A tyrosine on a helix, with a phenylalanine next to it and a loop just beyond, marks this site on a DUF4325 domain-containing protein from Sphingobacteriaceae.

Target sequence: MDLMISQVIDGNTAIAPSKGESVHEKIKQALIDQETVILDFTGMELMTTAFLNSAIGQLYAEFSTELLRDKLKIKWISQSDAVLLKKVTDTAKIYFANPADFEGNINERING

Starting binder, a nanobody (VHH): QVQLVESGGGLVQAGGSLRLSCAASGYTFRLLAMGWYRQAPGKERELVAGINARGDNTYYADSVKGRFTISRDNAKNTVYLQMNSLKPEDTAVYYCAAAKYGAGIKRYWGQGTQVTVSS

This is the structural model for those sequences.
Amino acid sequence: MDLMISQVIDGNTAIAPSKGESVHEKIKQALIDQETVILDFTGMELMTTAFLNSAIGQLYAEFSTELLRDKLKIKWISQSDAVLLKKVTDTAKIYFANPADFEGNINERING
Amino acid sequence: QVQLVESGGGLVQAGGSLRLSCAASGYTFRLLAMGWYRQAPGKERELVAGINARGDNTYYADSVKGRFTISRDNAKNTVYLQMNSLKPEDTAVYYCAAAKYGAGIKRYWGQGTQVTVSS
């Protein structure tokens, strides 16, 4: 299943968490239906961590890292947006694996 | 807005047990990581137990390990703290806490419930 972000949010700027939730719901439904999702970044001009946390980061609450690596594919992403996405997904993996952000080993600043 | 309401505190003799409950509302519970803190008079608030959003990973402070158990019931939007073999040193106000993904390090707190363990 190909999902073009610009078509889902009807625009080129991905700032608001609510626009991220629209993308999230389409990805989630496809993954529940056992489909491979190809997320297409063609035409995106501005993306924020708030959008990406909502659209993609929250998937790690419900799906394993292994499933997402196998079933969620990315295409046509700029280098700068790819760096941002990696930061978001690395943070999400840590957050959803750990029992809340309680002892000092939970922060995104976990040295690695 | 995440709202947390604790219950189940009270007075108990040393060696006894209590079960604390924390009902959460105002957000999707499955996305919340949950925990319990406690604060004794004149001391800083300390983390006692935590449970991740999936419910498959838990944390316990060394002082309560083996005696306290955190659990969650996503159908009831509730997290629990079962406290067994209570000691006078466990006397404190116990606070339910939640961490919301995407909100940075912000935490949401309940009002607290008093647990008093008499010798």
């Amino acid at each position: 299943m190909d999902l073009m972000i610009s078509q889902v949010i009807d625009g080129n700027t991905a700032i608001a968490p609510s626009k991220g939730e629209s993308v999230h719901e389409k990805i989630k439904q496809a993954l529940i239906d056992q489909e491979t999702v190809i997320l297409d970044f063609t035409g995106m001009e501005l993306m924020t961590t708030a959008f990406l946390n909502s659209a993609i980061g929250q998937l790690y609450a419900e799906f394993s890292t292994e499933l997402l690596r196998d079933k969620l594919k990315i295409k046509w992403i700029s280098q700068s947006d790819a760096v941002l996405l990696k930061k978001v997904t690395d943070t999400a993996k840590i957050y959803f694996a750990n029992p809340a952000d309680f002892e000092g080993n939970i922060n995104e600043r976990i040295n690695g | 807005q995440v709202q947390l309401v604790e219950s189940g505190g009270g007075l108990v003799q040393a060696g006894g047990s209590l079960r604390l409950s924390c009902a959460a509302s105002g957000y999707t519970f499955r996305l919340l990581a949950m925990g319990w803190y406690r604060q004794a008079p004149g001391k800083e608030r300390e983390l006692v137990a935590g449970i991740n959003a999936r419910g498959d990973n838990t944390y316990y402070a060394d002082s309560v390990k083996g005696r306290f158990t955190i659990s969650r019931d996503n159908a009831k939007n509730t997290v629990y703290l079962q406290m067994n073999s209570l000691k006078p040193e466990d006397t404190a106000v116990y606070y339910c806490a939640a961490a919301k993904y995407g909100a940075g390090i912000k935490r949401y707190w309940g009002q607290g419930t008093q647990v008093t363990v008499s010798s």

All structures here are models, and every effect on binding is computed rather than measured. Residues are numbered sequentially along each chain. Each mutant is made from and compared with the template, the best nanobody so far.

Problem: Binder Asn57, in CDR2, hydrogen-bonds to the backbone of target Ala97. What does lysine in place of Asn57 do?

Solution: The edit is predicted to be neutral and is not kept. Lysine gives up the bond and rests against target Pro99, apparently an even trade.

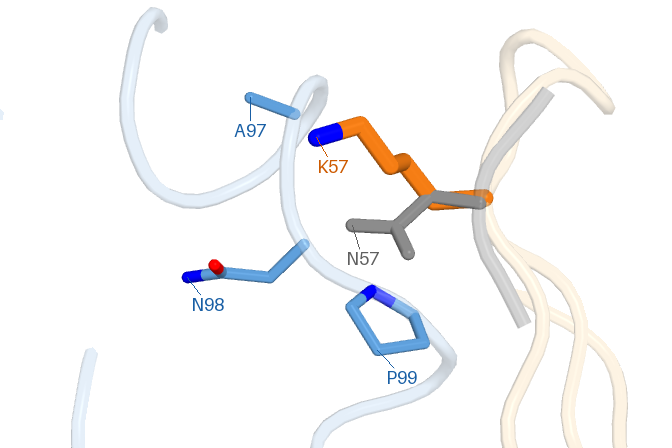
Lysine (orange) in place of Asn57 (gray), with target Ala97, Asn98 and Pro99 (blue). In every panel, a dashed line is a polar contact in that particular model; the text counts only contacts that most of the models share.

Problem: In CDR3, Ala99 touches target Tyr95 and bonds to it through the binder's backbone. How does leucine in place of Ala99 fare?

Solution: Computed binding goes up, and this mutant becomes the template. Leucine keeps both contacts and also reaches target Phe102. The added nonpolar contact probably outweighs a backbone bond lost between binder Tyr101 and target Tyr95.

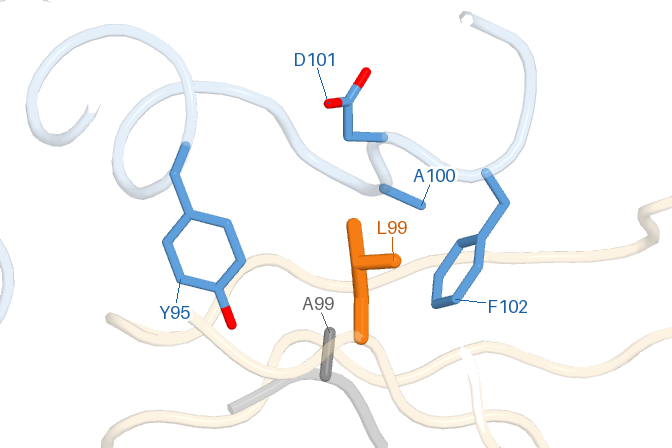
Leucine in place of Ala99, with target Tyr95 and Phe102.

Problem: Binder Lys100 grazes target Tyr95, while its neighbor Tyr101 hydrogen-bonds to target Asn53 and lies among Gly57, Ala92, Tyr95 and Phe96. What about arginine in place of Lys100 and tryptophan in place of Tyr101?

Solution: The pair is expected to help greatly, and both are carried forward. Arginine remains peripheral. Tryptophan bonds to the backbone of target Asn53, adds contact with Gln58 and Thr91, and restores the backbone bond to Tyr95. Its larger ring may fill the space between helices better, though the edits are not tested separately.

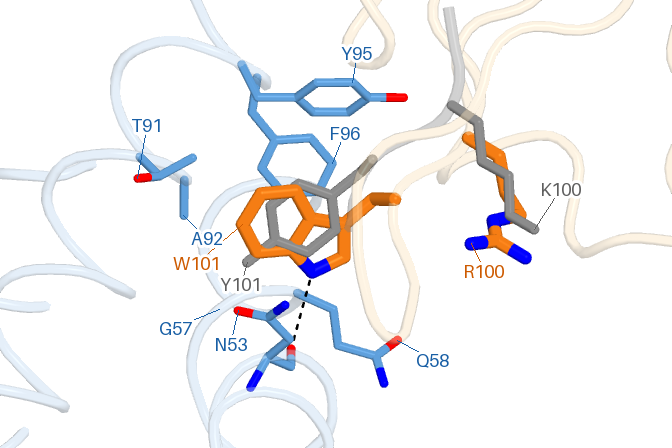
Tryptophan in place of Tyr101 and arginine in place of Lys100, with target Asn53, Thr91 and Tyr95.

Problem: In CDR2, Arg54 bonds to the backbone of target Tyr60 and touches Ala61 and Phe96. Binder Trp101 lies against the helices, and Arg107 skims target Asn107. What follows from tryptophan in place of Arg54, valine in place of Trp101 and lysine in place of Arg107?

Solution: The mutant is far inferior by the score and is dropped. No reliable complex emerges, so losing the large ring at 101 is only a plausible cause.

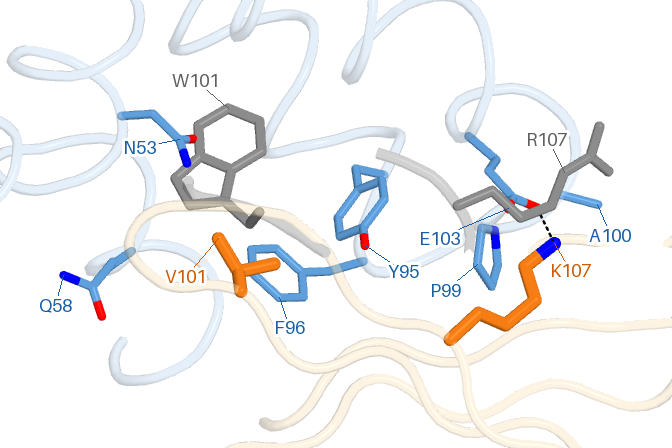
Valine in place of Trp101 and lysine in place of Arg107, with target Asn53, Tyr95 and Glu103.

Problem: In CDR1, Leu31 leans on target Gln58 and Phe96 and makes a backbone bond to Tyr95, while binder Gly35 just reaches target Phe102. What happens with aspartate in place of Leu31 and glutamine in place of Gly35?

Solution: Computed binding goes down sharply, and the template stays. The binder cannot be placed with confidence. Burying a charge, crowding the glycine's position, or both could be responsible.

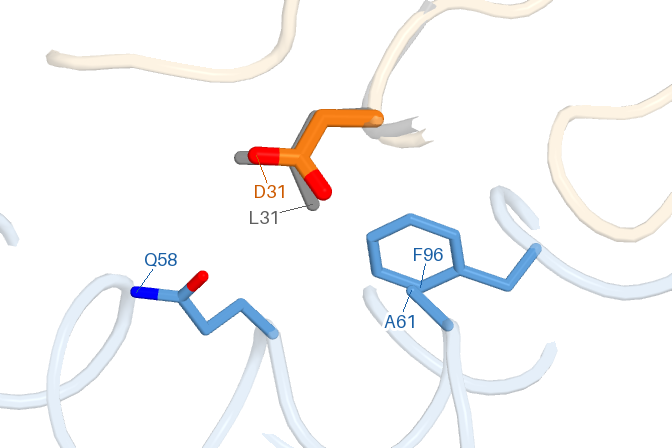
Aspartate in place of Leu31, overlaid on the template's pose, with target Gln58, Ala61 and Phe96.

Problem: Binder Leu99 touches target Tyr95 and Phe102, and binder Trp101 spans target Asn53 and Phe96. How do arginine in place of Leu99 and tyrosine in place of Trp101 compare?

Solution: Together they are predicted to be deleterious, and neither is kept. Arginine forms a salt bridge with target Asp101, but binder Gly102 and Ala103 lose backbone bonds to target Asn53, and binder Ile105 leaves target Tyr95. A looser CDR3 may cost more than the bridge earns.

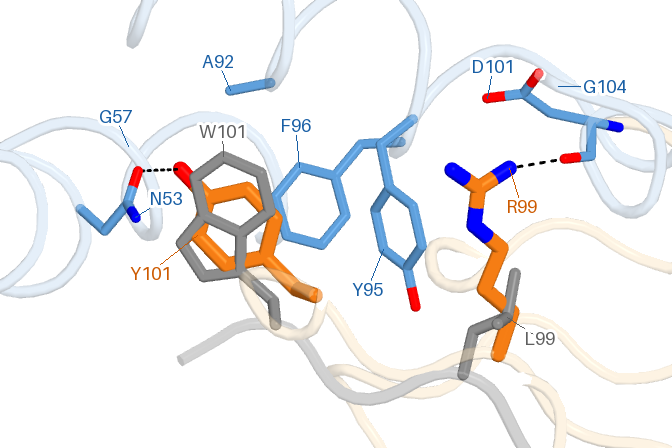
Tyrosine in place of Trp101 and arginine in place of Leu99, with target Asn53, Tyr95 and Asp101.

Problem: Binder Arg107 has only a glancing contact with target Asn107. What does lysine in place of Arg107 do alone?

Solution: It is predicted to be harmless, and arginine stays. Lysine touches target Phe102, bonds to its backbone and pairs with Glu103, yet these contacts bring no clear gain. This points to the other two edits as the problem in the earlier triple mutant.

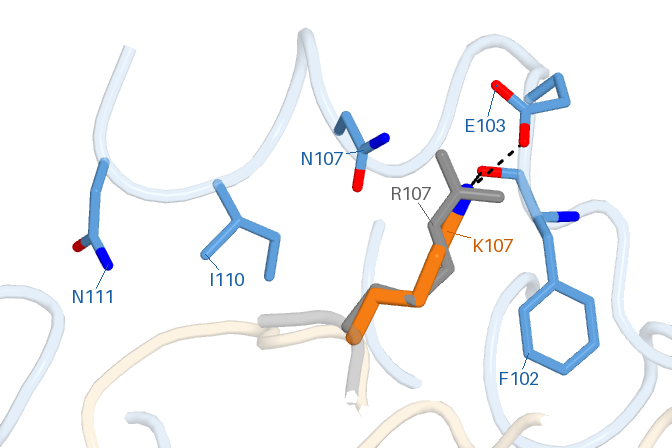
Lysine in place of Arg107, with target Phe102, Glu103 and Asn107.

Problem: Binder Arg54 and Trp101 bond to the target backbone at Tyr60 and Asn53, respectively. What comes of histidine in place of Arg54 with tyrosine in place of Trp101?

Solution: The combination is expected to hurt badly and is discarded. There is no dependable structure to inspect. Histidine may be too short to reach target Tyr60, compounding the loss of tryptophan.

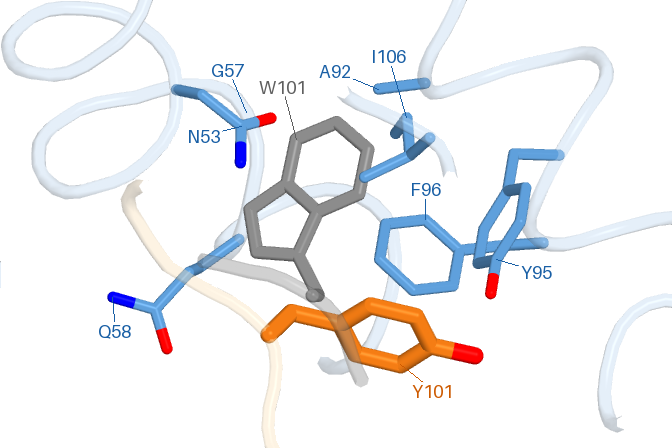
Tyrosine in place of Trp101, with target Asn53, Tyr95 and Phe96.

Problem: Binder Leu31 sits against target Gln58 and Phe96. What is the effect of arginine in place of Leu31?

Solution: The edit is predicted to be very harmful, so leucine remains. The model finds no convincing arrangement. As with the aspartate mutant, a charge may be unwelcome beside the target's phenylalanine ring.

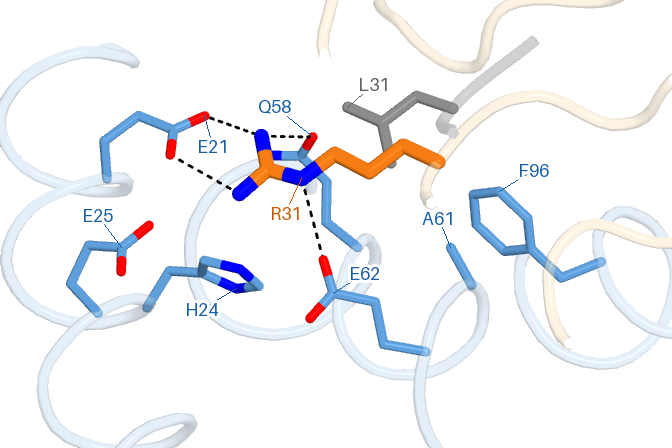
Arginine in place of Leu31, with target Gln58, Glu62 and Phe96.

Problem: In CDR2, Tyr59 covers target Pro99 and Ala100. How does asparagine in place of Tyr59 fare?

Solution: Superior by the score, this mutant becomes the template. Asparagine touches only Pro99, but binder Ala33 and Leu99 now meet target Ala100, and binder Asn52 shifts its packing from target Pro99 to Asn98. A smaller side chain may let the target's loop settle closer.

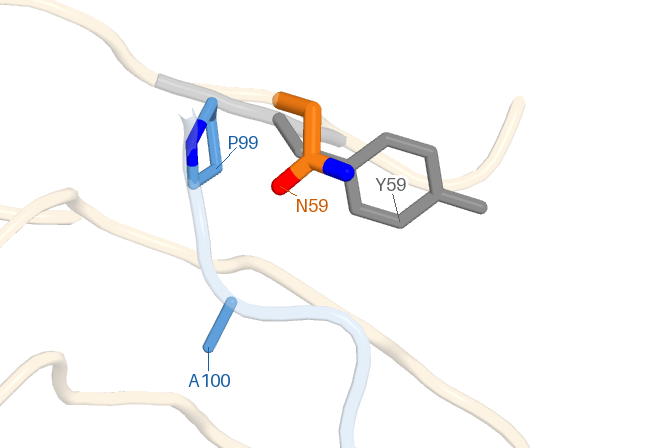
Asparagine in place of Tyr59, with target Pro99 and Ala100.

Problem: Binder Leu32 brushes target Tyr95; Asn57 bonds to target Ala97 and touches Pro99; and binder Ile105 contacts target Tyr95, Ile106 and Ile110. What about methionine in place of Leu32, lysine in place of Asn57 and serine in place of Ile105?

Solution: The set is predicted to be beneficial, and all three enter the template. Methionine remains marginal, lysine lies along target Asn98 and Pro99, and serine makes no lasting contact. Framework Tyr37 gains a bond to target Glu103, framework Leu47 meets target Phe102, and binder Asn52 moves a bond from target Ala97 to Asn98. The gain may reflect this resettling, but no single edit can be credited.

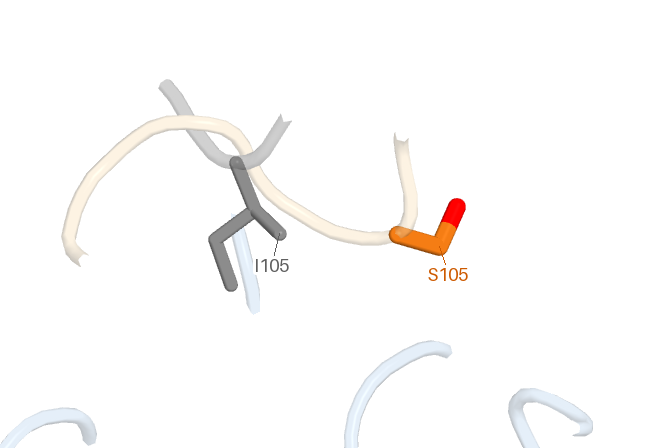
Serine in place of Ile105, with the earlier binder overlaid on the new pose and no target residue near enough to draw.

Problem: At the base of CDR3, Ala98 scarcely contacts target Phe102. What does aspartate in place of Ala98 do?

Solution: Computed binding goes down steeply, and alanine stays. Without a trustworthy pose the cause is uncertain, but a carboxylate here could be poorly solvated or disturb CDR3.

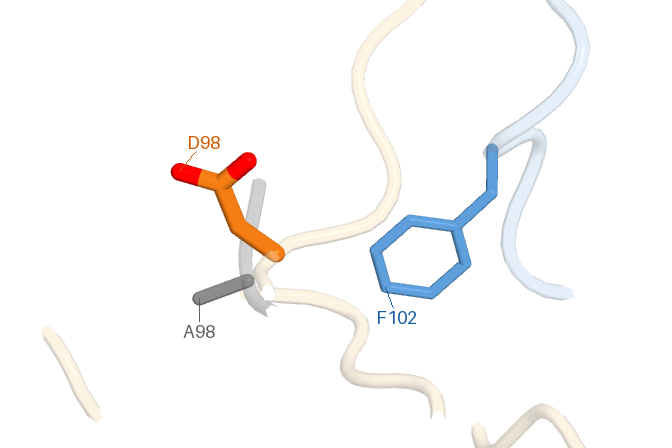
Aspartate in place of Ala98, overlaid on the template's pose, with target Phe102.

Problem: Binder Leu99 now rests on target Asp101 and Phe102 and keeps its backbone bond to Tyr95. What follows from glycine in place of Leu99?

Solution: This is predicted to be strongly deleterious and is rejected. The backbone bond survives, but the side-chain packing disappears, as do the new framework contacts. Together with leucine's earlier advantage over alanine, this suggests that nonpolar bulk matters here.

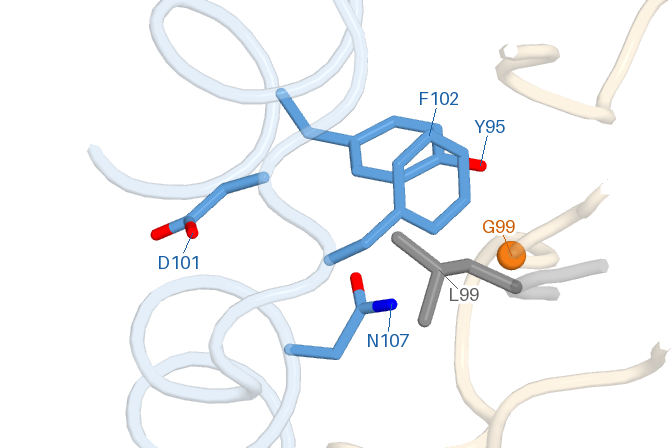
Glycine in place of Leu99, with target Tyr95, Asp101 and Phe102.

Problem: Binder Leu99 meets the target's loop, and Trp101 its helices. What happens with alanine in place of Leu99 and tyrosine in place of Trp101?

Solution: By the score the mutant is far inferior, leaving the template unchanged. Alanine lacks the contact with target Asp101, and tyrosine lacks that with Thr91, though it touches Gln58. Both smaller residues probably fill the site less well, and the binder's retained Arg100 does not compensate.

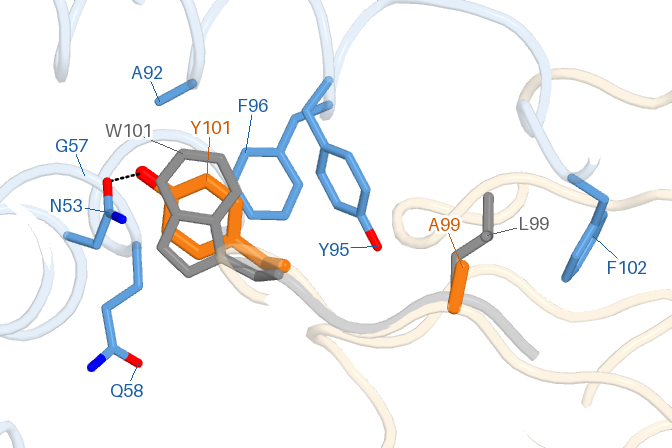
Tyrosine in place of Trp101 and alanine in place of Leu99, with target Asn53, Tyr95 and Phe102.

Problem: In CDR2, Asn52 bonds to the backbone of target Phe96 and Asn98 and touches Pro99. How does histidine in place of Asn52 compare?

Solution: It is expected to hurt considerably and is not adopted. Histidine adds a bond to target Tyr95 and touches more of the loop, but binder Ala33 leaves target Ala100, and binder Arg54 and Tyr37 lose their bonds to target Tyr60 and Glu103. The ring may make its contacts at the expense of others.

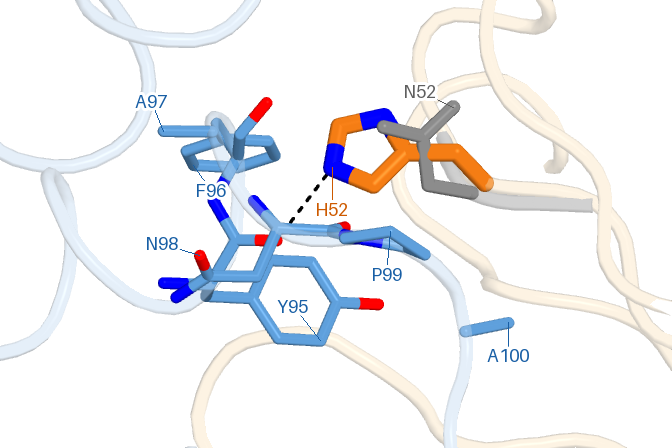
Histidine in place of Asn52, with target Tyr95 through Ala100.

Problem: In CDR1, Ala33 touches target Ala100 and makes a backbone bond to Tyr95. What about tyrosine in place of Ala33?

Solution: Computed binding goes down a long way, so alanine is retained. Tyrosine adds contacts with target Tyr95 and Phe102, while binder Asn52 loses its bond to target Phe96. The contacts hardly explain so large a drop, though crowding might.

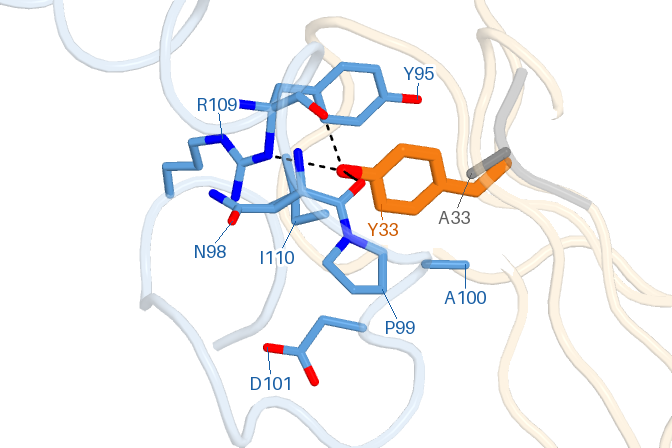
Tyrosine in place of Ala33, with target Tyr95 and Ala100.

Problem: Binder Ala53 rests on target Phe96, while binder Gly35 and Arg100 only graze target Phe102 and Tyr95. What comes of valine in place of Gly35, valine in place of Ala53 and tyrosine in place of Arg100?

Solution: The trio is predicted to be very harmful and is set aside. No credible complex results. The valines may crowd tight positions, but the effects cannot be separated.

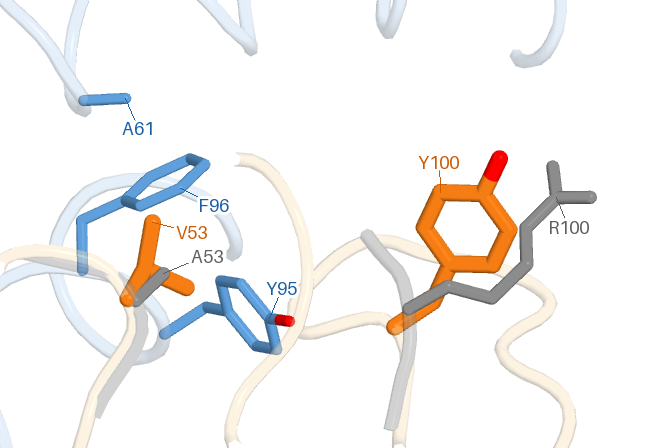
Valine in place of Ala53 and tyrosine in place of Arg100, overlaid on the template's pose, with target Ala61, Tyr95 and Phe96.

The best design carries Met32, Lys57, Asn59, Leu99, Arg100, Trp101 and Ser105. It is far superior to the start by the score, and its interface is modeled with confidence.

Final sequence: QVQLVESGGGLVQAGGSLRLSCAASGYTFRLMAMGWYRQAPGKERELVAGINARGDKTNYADSVKGRFTISRDNAKNTVYLQMNSLKPEDTAVYYCAALRWGAGSKRYWGQGTQVTVSS

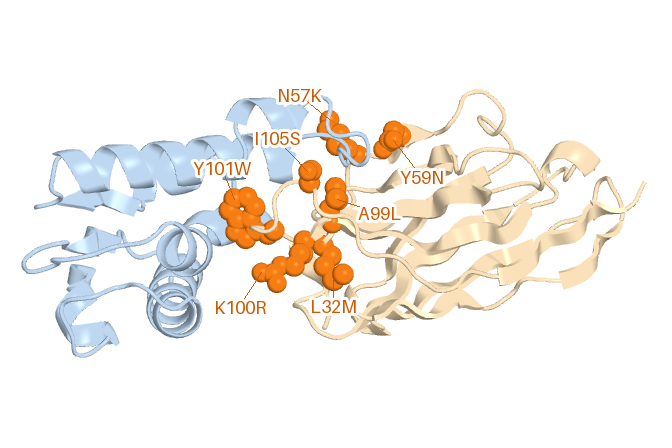
The final complex, with the target pale blue, the binder pale orange and side chains that differ from the start as orange spheres.

Against this target, the predictions favor nonpolar cover for Tyr95, Phe96 and Phe102. On the binder, that means tryptophan at 101 against the helices, leucine at 99 against the loop, and leucine at 31, supported by framework Tyr37 and Leu47. Binder Asn52 and Arg54 supply bonds to the target backbone, while Arg30 and Arg107 pair with target Glu62 and Glu103. Lysine serves about as well at binder position 107, and asparagine is preferred to tyrosine at 59.

The predictions disfavor charge at binder position 31, aspartate at 98, rings at 33 and 52, and a smaller residue at 99. Shrinking 101 or enlarging 35 and 53 also looks risky, although that evidence comes only from combined edits.